A phenylalanine on a helix near the N terminus lies at the heart of the site addressed on the arsenical resistance operon repressor from Megamonas. Hydrophobic side chains accompany it, and a polar stretch of serine, aspartate and glutamate follows along the chain.

Target sequence: MEKIIYIKIFKALSDETRLNILQEIAIHEEICVCKLMEKFTIAQSKLSYHLKLLLEASLINVKSKGKWNFYSINMETLQNVLSENMIKTLFDK

Starting nanobody (VHH) sequence: EVQLVESGGGLVQPGGSLTLSCAASGFTFSDYGMAWYRQAPGKKRELVAGILIRDLPMMMDSVKGRFTISRDNAKNSVYLQMNSLRAEDTAVYYCAAGRFGELGDVQYWGQGTLVTVSS

Here is the predicted structure of the unmutated complex.
Amino acid sequence: MEKIIYIKIFKALSDETRLNILQEIAIHEEICVCKLMEKFTIAQSKLSYHLKLLLEASLINVKSKGKWNFYSINMETLQNVLSENMIKTLFDK
Amino acid sequence: EVQLVESGGGLVQPGGSLTLSCAASGFTFSDYGMAWYRQAPGKKRELVAGILIRDLPMMMDSVKGRFTISRDNAKNSVYLQMNSLRAEDTAVYYCAAGRFGELGDVQYWGQGTLVTVSS
């Protein structure tokens, strides 16, 4: 794994709101951006910024289904940087 | 005044162990991510390990499985347990604090502690 991706992962995991968004994505196998906007009650531009950072760190995947974006966890990236116990703690619902 | 004071460096044989400590003062410790960087002679300073909000540890591939990072918010301290040391681990190790997630966005640096791994 390149050193640049590790720095992006550190940035992405260093914000409480962004961790909460990541956890919400993890609860659902796949979640629409519209449901994330409802859950977090934040401006669309702020949510898009958080999702951009998570995408650039390869912590989530995005898939277009029609006009809508759906997000899911990239478990490979998490497993490369966190222990299994920390991943379970991060996603403890 | 912000201070990060490293200790625990020294000379150790290959395969040996050392524990580095960093005592922090002058800022609200729990609000910051903490990290260890190292710089070998003639090399760029590189990230070794970080411990983030919610005590999430991250280890670089080169030290994963050999080093462990931890923090104690009650003592304003961060630790790096280094096991199975190799010659390539020889470097000055720096404690760092900051809002992690941007390249080079460390706000505070310690003075460094030298670790030498040599037979």

All structures and effects described here come from computation, and none from experiment. Initially, the binder's CDR2 sets L52 and M58 against that phenylalanine, target F10, while binder R54 forms a salt bridge with target E16. The framework meets target K3 and Y6, and CDR3 reaches target I7, K11 and S14. All substitutions are in the binder.

## Candidate 1

Changing G to Q at position 101 and E to Y at position 102 is predicted to impair binding. In the starting CDR3, G101 grazes target I7, F10 and K11, and E102 forms a salt bridge with that lysine. The candidate cannot be placed reliably, possibly in part because the charge is lost.

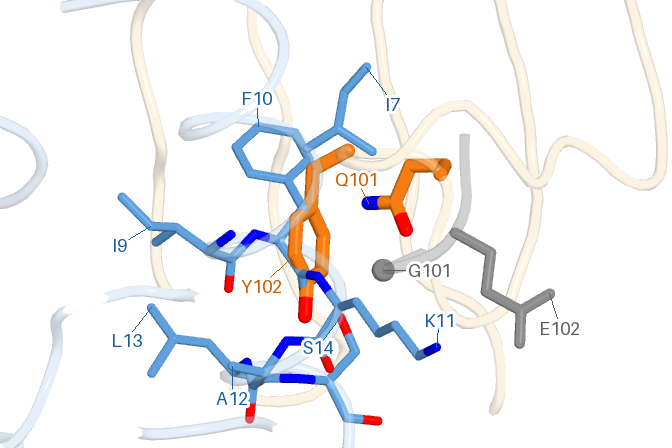
G to Q at position 101 and E to Y at position 102, overlaid on the earlier pose near target F10 and K11, with old side chains gray, new ones orange and target residues blue. Each close-up shows one of several predicted models, with close polar atoms joined by dashes; the text counts only contacts that most of the models share.

## Candidate 2

With M to W at position 59 and F to L at position 100, predicted affinity falls. Binder M59 lightly touches target Y6 and V81, and the F100 backbone hydrogen-bonds to target S14. No dependable model shows which substitution is responsible.

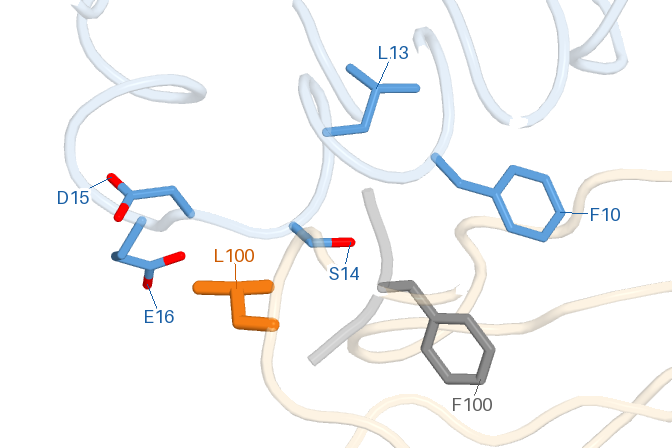
F to L at position 100, overlaid on the earlier pose beside target S14.

## Candidate 3

E to L at position 102 gives a poorer predicted binder. Its placement is uncertain, but leucine, like tyrosine, cannot form the salt bridge to target K11, suggesting that the charge is useful in the starting design.

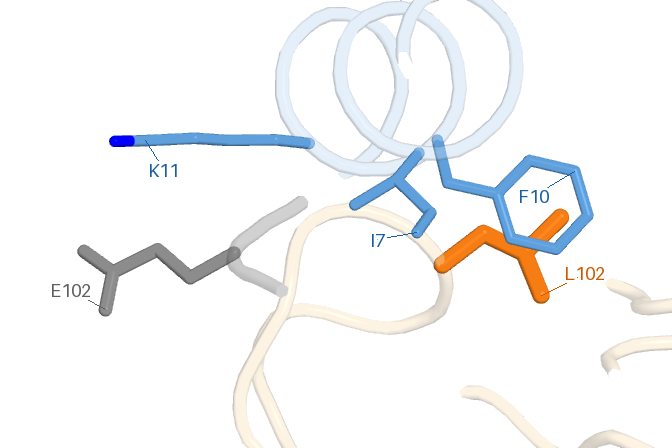
E to L at position 102, overlaid on the earlier pose near target K11.

## Candidate 4

Combining L to I at position 56 with M to L at position 58 raises predicted affinity sharply. Binder I56 retains target L19 but gives up M86 and L90, while binder L58 covers target I9, F10 and V81 as methionine does. These contacts do not explain the gain. Both CDR2 substitutions carry forward in the best design so far.

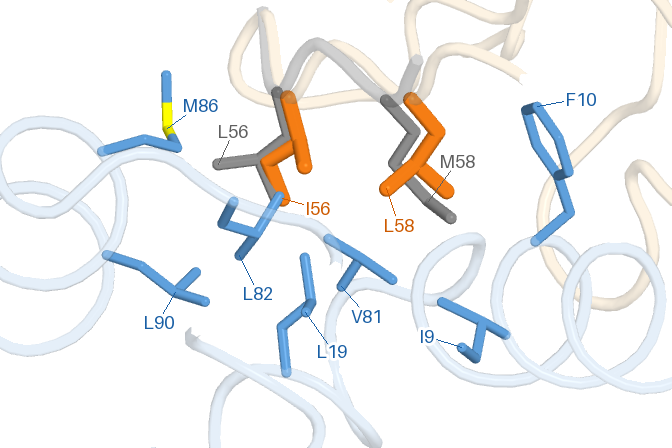
L to I at position 56 and M to L at position 58, among target F10, L19, V81 and M86.

## Candidate 5

G to P at position 98 is predicted to impair binding severely. This CDR3 glycine has no persistent target contact, and the candidate has no reliable pose. Proline restricts the backbone, so it may reshape the loop in a way this design cannot accommodate.

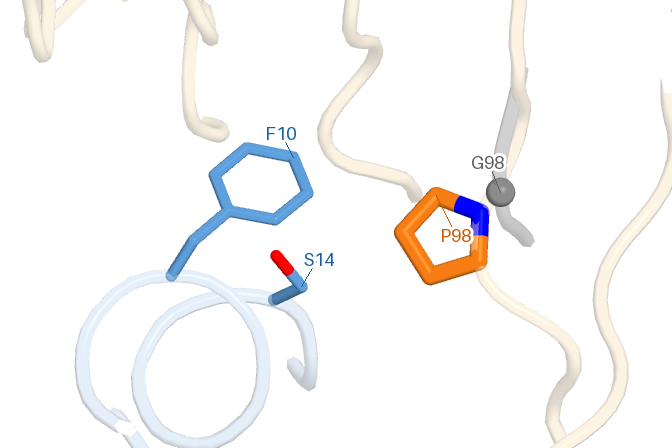
G to P at position 98, near target F10 and S14.

## Candidate 6

The candidate with I to S at position 53 and D to T at position 55 is predicted to bind far more weakly. Binder I53 rests against target S14, D15, E16 and L19, whereas D55 only brushes target M86. Losing nonpolar surface at position 53 is a plausible cause, though no trustworthy structure emerges.

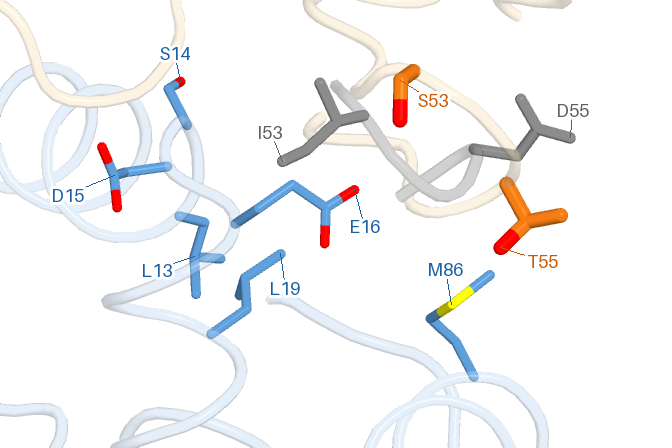
I to S at position 53 and D to T at position 55, overlaid on the earlier pose near target L19 and M86.

## Candidate 7

Predicted affinity decreases steeply with L to M at position 58 and F to G at position 100. The methionine trades target V81 for Y6, the glycine loses a faint contact with target E16, and binder I56 leaves target L19. The pairing obscures each substitution's share.

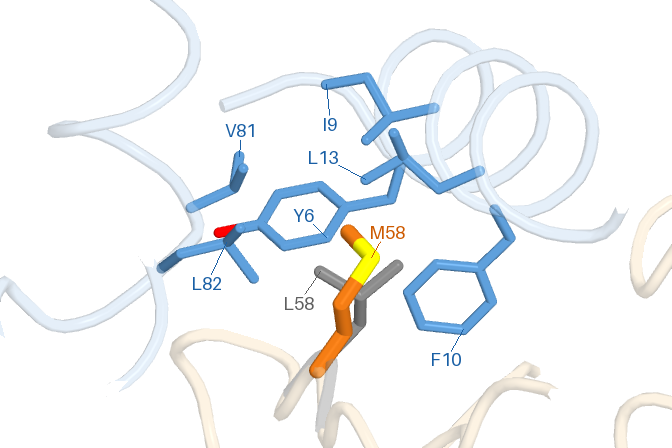
L to M at position 58, beside target Y6, I9, F10 and V81.

## Candidate 8

I to P at position 53 lowers predicted affinity. Proline keeps target S14 and L19 but releases D15 and E16. Elsewhere, binder D105 gains a salt bridge to target K11, I56 moves from target L19 to T89, and binder L58 and D61 lose contacts. The losses apparently outweigh the gains.

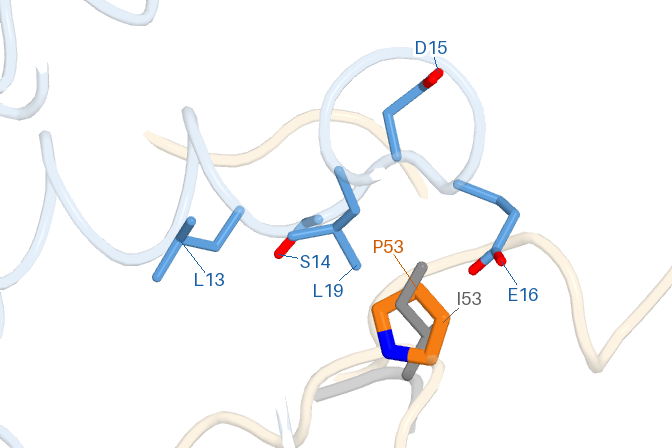
I to P at position 53, against target S14 and L19.

## Candidate 9

G to F at position 50 with L to W at position 103 yields a much poorer predicted binder. The original residues just reach target F10 and K11, respectively. Large rings may not fit there, although the complex is too uncertain to show a clash.

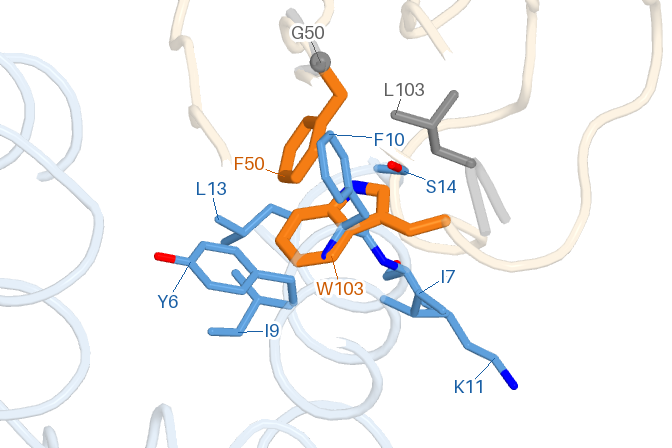
G to F at position 50 and L to W at position 103, overlaid on the earlier pose near target F10 and K11.

## Candidate 10

Substituting I to L at position 53 and F to H at position 100 is predicted to impair binding. Leucine keeps only target D15, histidine remains peripheral, and binder L47 loses target F10. Since leucine and isoleucine match in size, shape may matter at position 53.

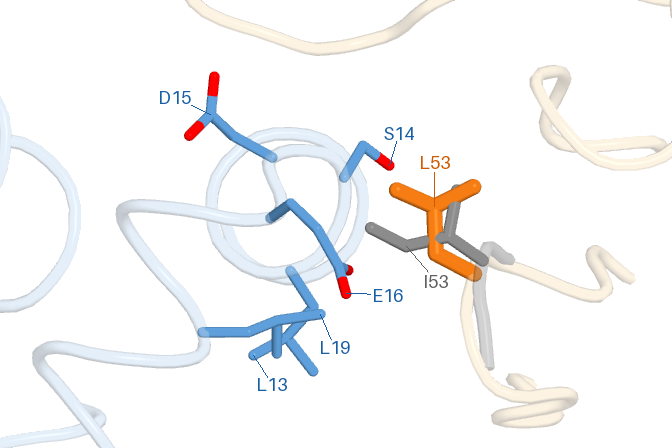
I to L at position 53, near target S14, D15 and L19.

## Candidate 11

After G to R at position 104, predicted affinity falls markedly. The glycine skims target K11, so arginine could bring crowding and charge repulsion. The candidate has no credible pose in which to check this.

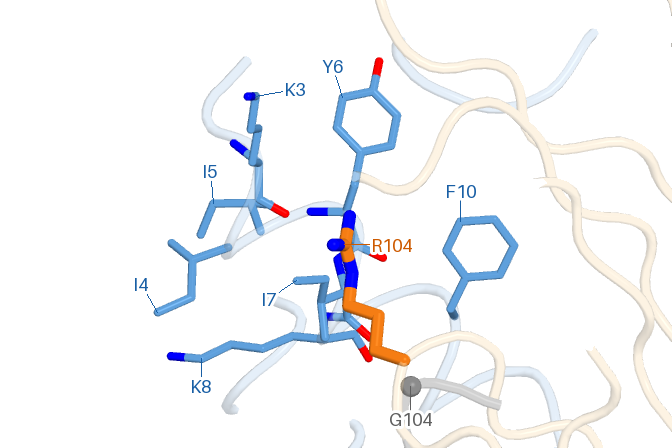
G to R at position 104, overlaid on the earlier pose near target I7 and K8.

## Candidate 12

With F to G at position 100 alone, the nanobody is predicted to bind more weakly. Glancing contacts with target S14, D15 and E16 become equally light ones with target K11, S14 and R18. This explains little; glycine may instead loosen CDR3.

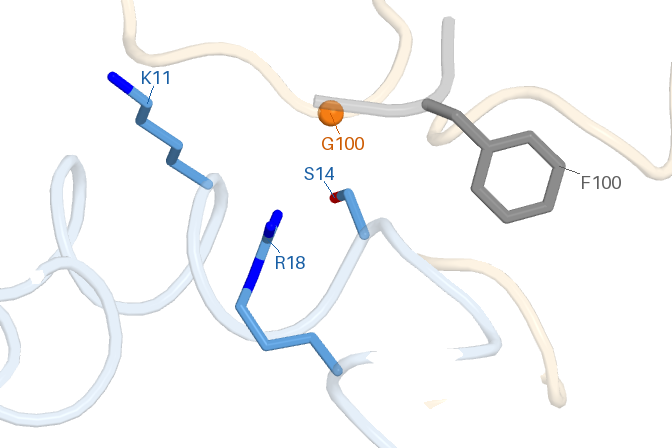
F to G at position 100 near target K11, S14 and R18, with the old binder overlaid on the new pose.

## Candidate 13

D to Y at position 55 plus I to V at position 56 greatly decreases predicted affinity. Valine shortens a side chain lying against target L19, and tyrosine adds bulk near target M86. Either could disturb CDR2, but the binding geometry is unresolved.

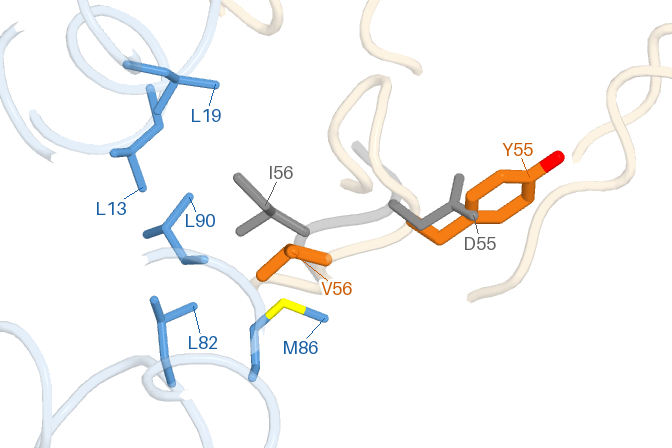
D to Y at position 55 and I to V at position 56, overlaid on the earlier pose near target L19 and M86.

## Candidate 14

With I to P at position 53 and G to P at position 98 together, the nanobody is predicted to bind much more tightly. The pose shifts: P53 lies against target S14, D15 and L19, and binder P98 meets target F10 and K11. CDR1 joins in, with D31 making a backbone hydrogen bond to target E16 and Y32 contacting target D15, while binder L47, I56 and L58 shed some packing.

Each proline alone is unfavorable in the same background, so the pair probably supports an arrangement that neither sustains singly. This becomes the best design so far.

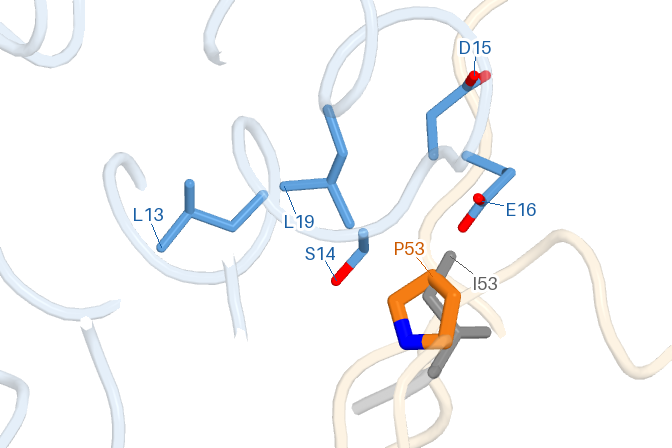
I to P at position 53, beside target S14, D15 and L19.

## Candidate 15

L to M at position 58 is predicted to improve binding. Both side chains contact target Y6, F10, V81 and L82, but the backbone of binder M59 gains a hydrogen bond to target Y6. Flexible methionine may suit the shifted pose better than it does the setting of candidate 7. The substitution is kept.

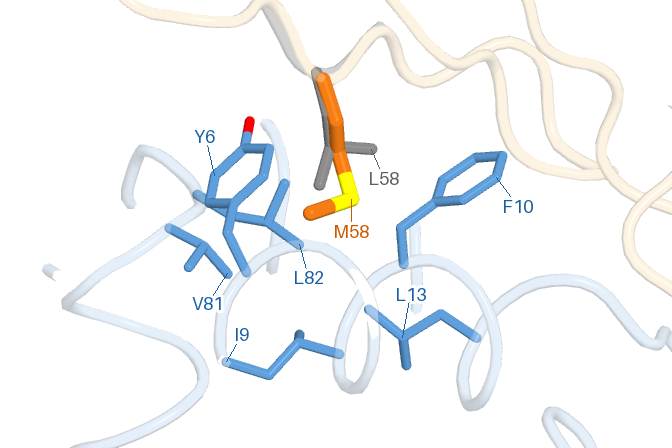
L to M at position 58, among target Y6, F10, V81 and L82.

## Candidate 16

Y to N at position 32 with P to R at position 98 makes a far poorer predicted binder, with no reliable placement. It removes a ring lying against target D15 and a proline that now only grazes target F10 and S14. Lost packing or lost loop restraint could be responsible.

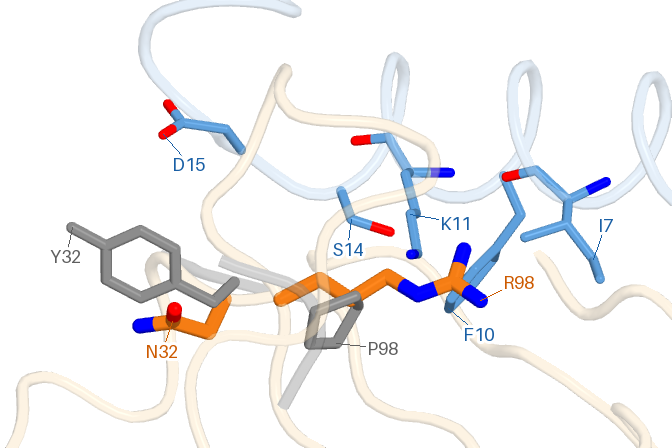
Y to N at position 32 and P to R at position 98, overlaid on the earlier pose near target F10 and D15.

## Candidate 17

P to L at position 53 sharply lowers predicted affinity. Leucine keeps target L19 but exchanges S14 and D15 for E16. Neighboring binder R54 loses its packing with target L19 and its hydrogen bond to target N20, suggesting that proline helps position it in this pose.

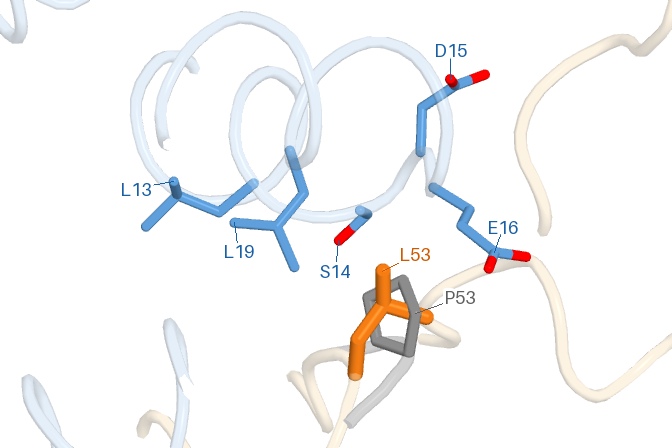
P to L at position 53, near target S14, E16 and L19.

## What the predictions favor

Candidate 15 is the best design overall and is predicted to bind far more tightly than the start. It differs by I to P at position 53, L to I at position 56 and G to P at position 98.

Final sequence: EVQLVESGGGLVQPGGSLTLSCAASGFTFSDYGMAWYRQAPGKKRELVAGILPRDIPMMMDSVKGRFTISRDNAKNSVYLQMNSLRAEDTAVYYCAAPRFGELGDVQYWGQGTLVTVSS

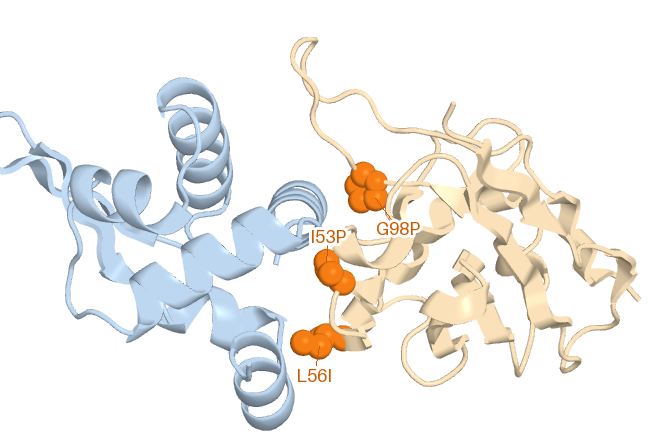
The final complex, with the target pale blue, the binder pale orange and side chains that differ from the start as orange spheres.

The predictions favor an interface carried by a largely nonpolar CDR2. Binder L52 and M58 cover target F10, while I56 and P57 lie against target M86. The long, positive R54 pairs with target E16 and hydrogen-bonds to target N20 and Q23. In the framework, acidic E46 pairs with target K3, and nonpolar L47 and M60 meet target Y6. CDR1 adds backbone hydrogen bonds to target S14 and E16, with an aromatic ring against target D15.

Prolines at binder positions 53 and 98 are favored as a pair, and phenylalanine is worth retaining at position 100, where it finally contacts target Y49. The predictions argue against either proline alone, leucine at position 53 and, as tested in the earlier pose, arginine at position 104, loss of the acid at position 102, or large rings at both positions 50 and 103.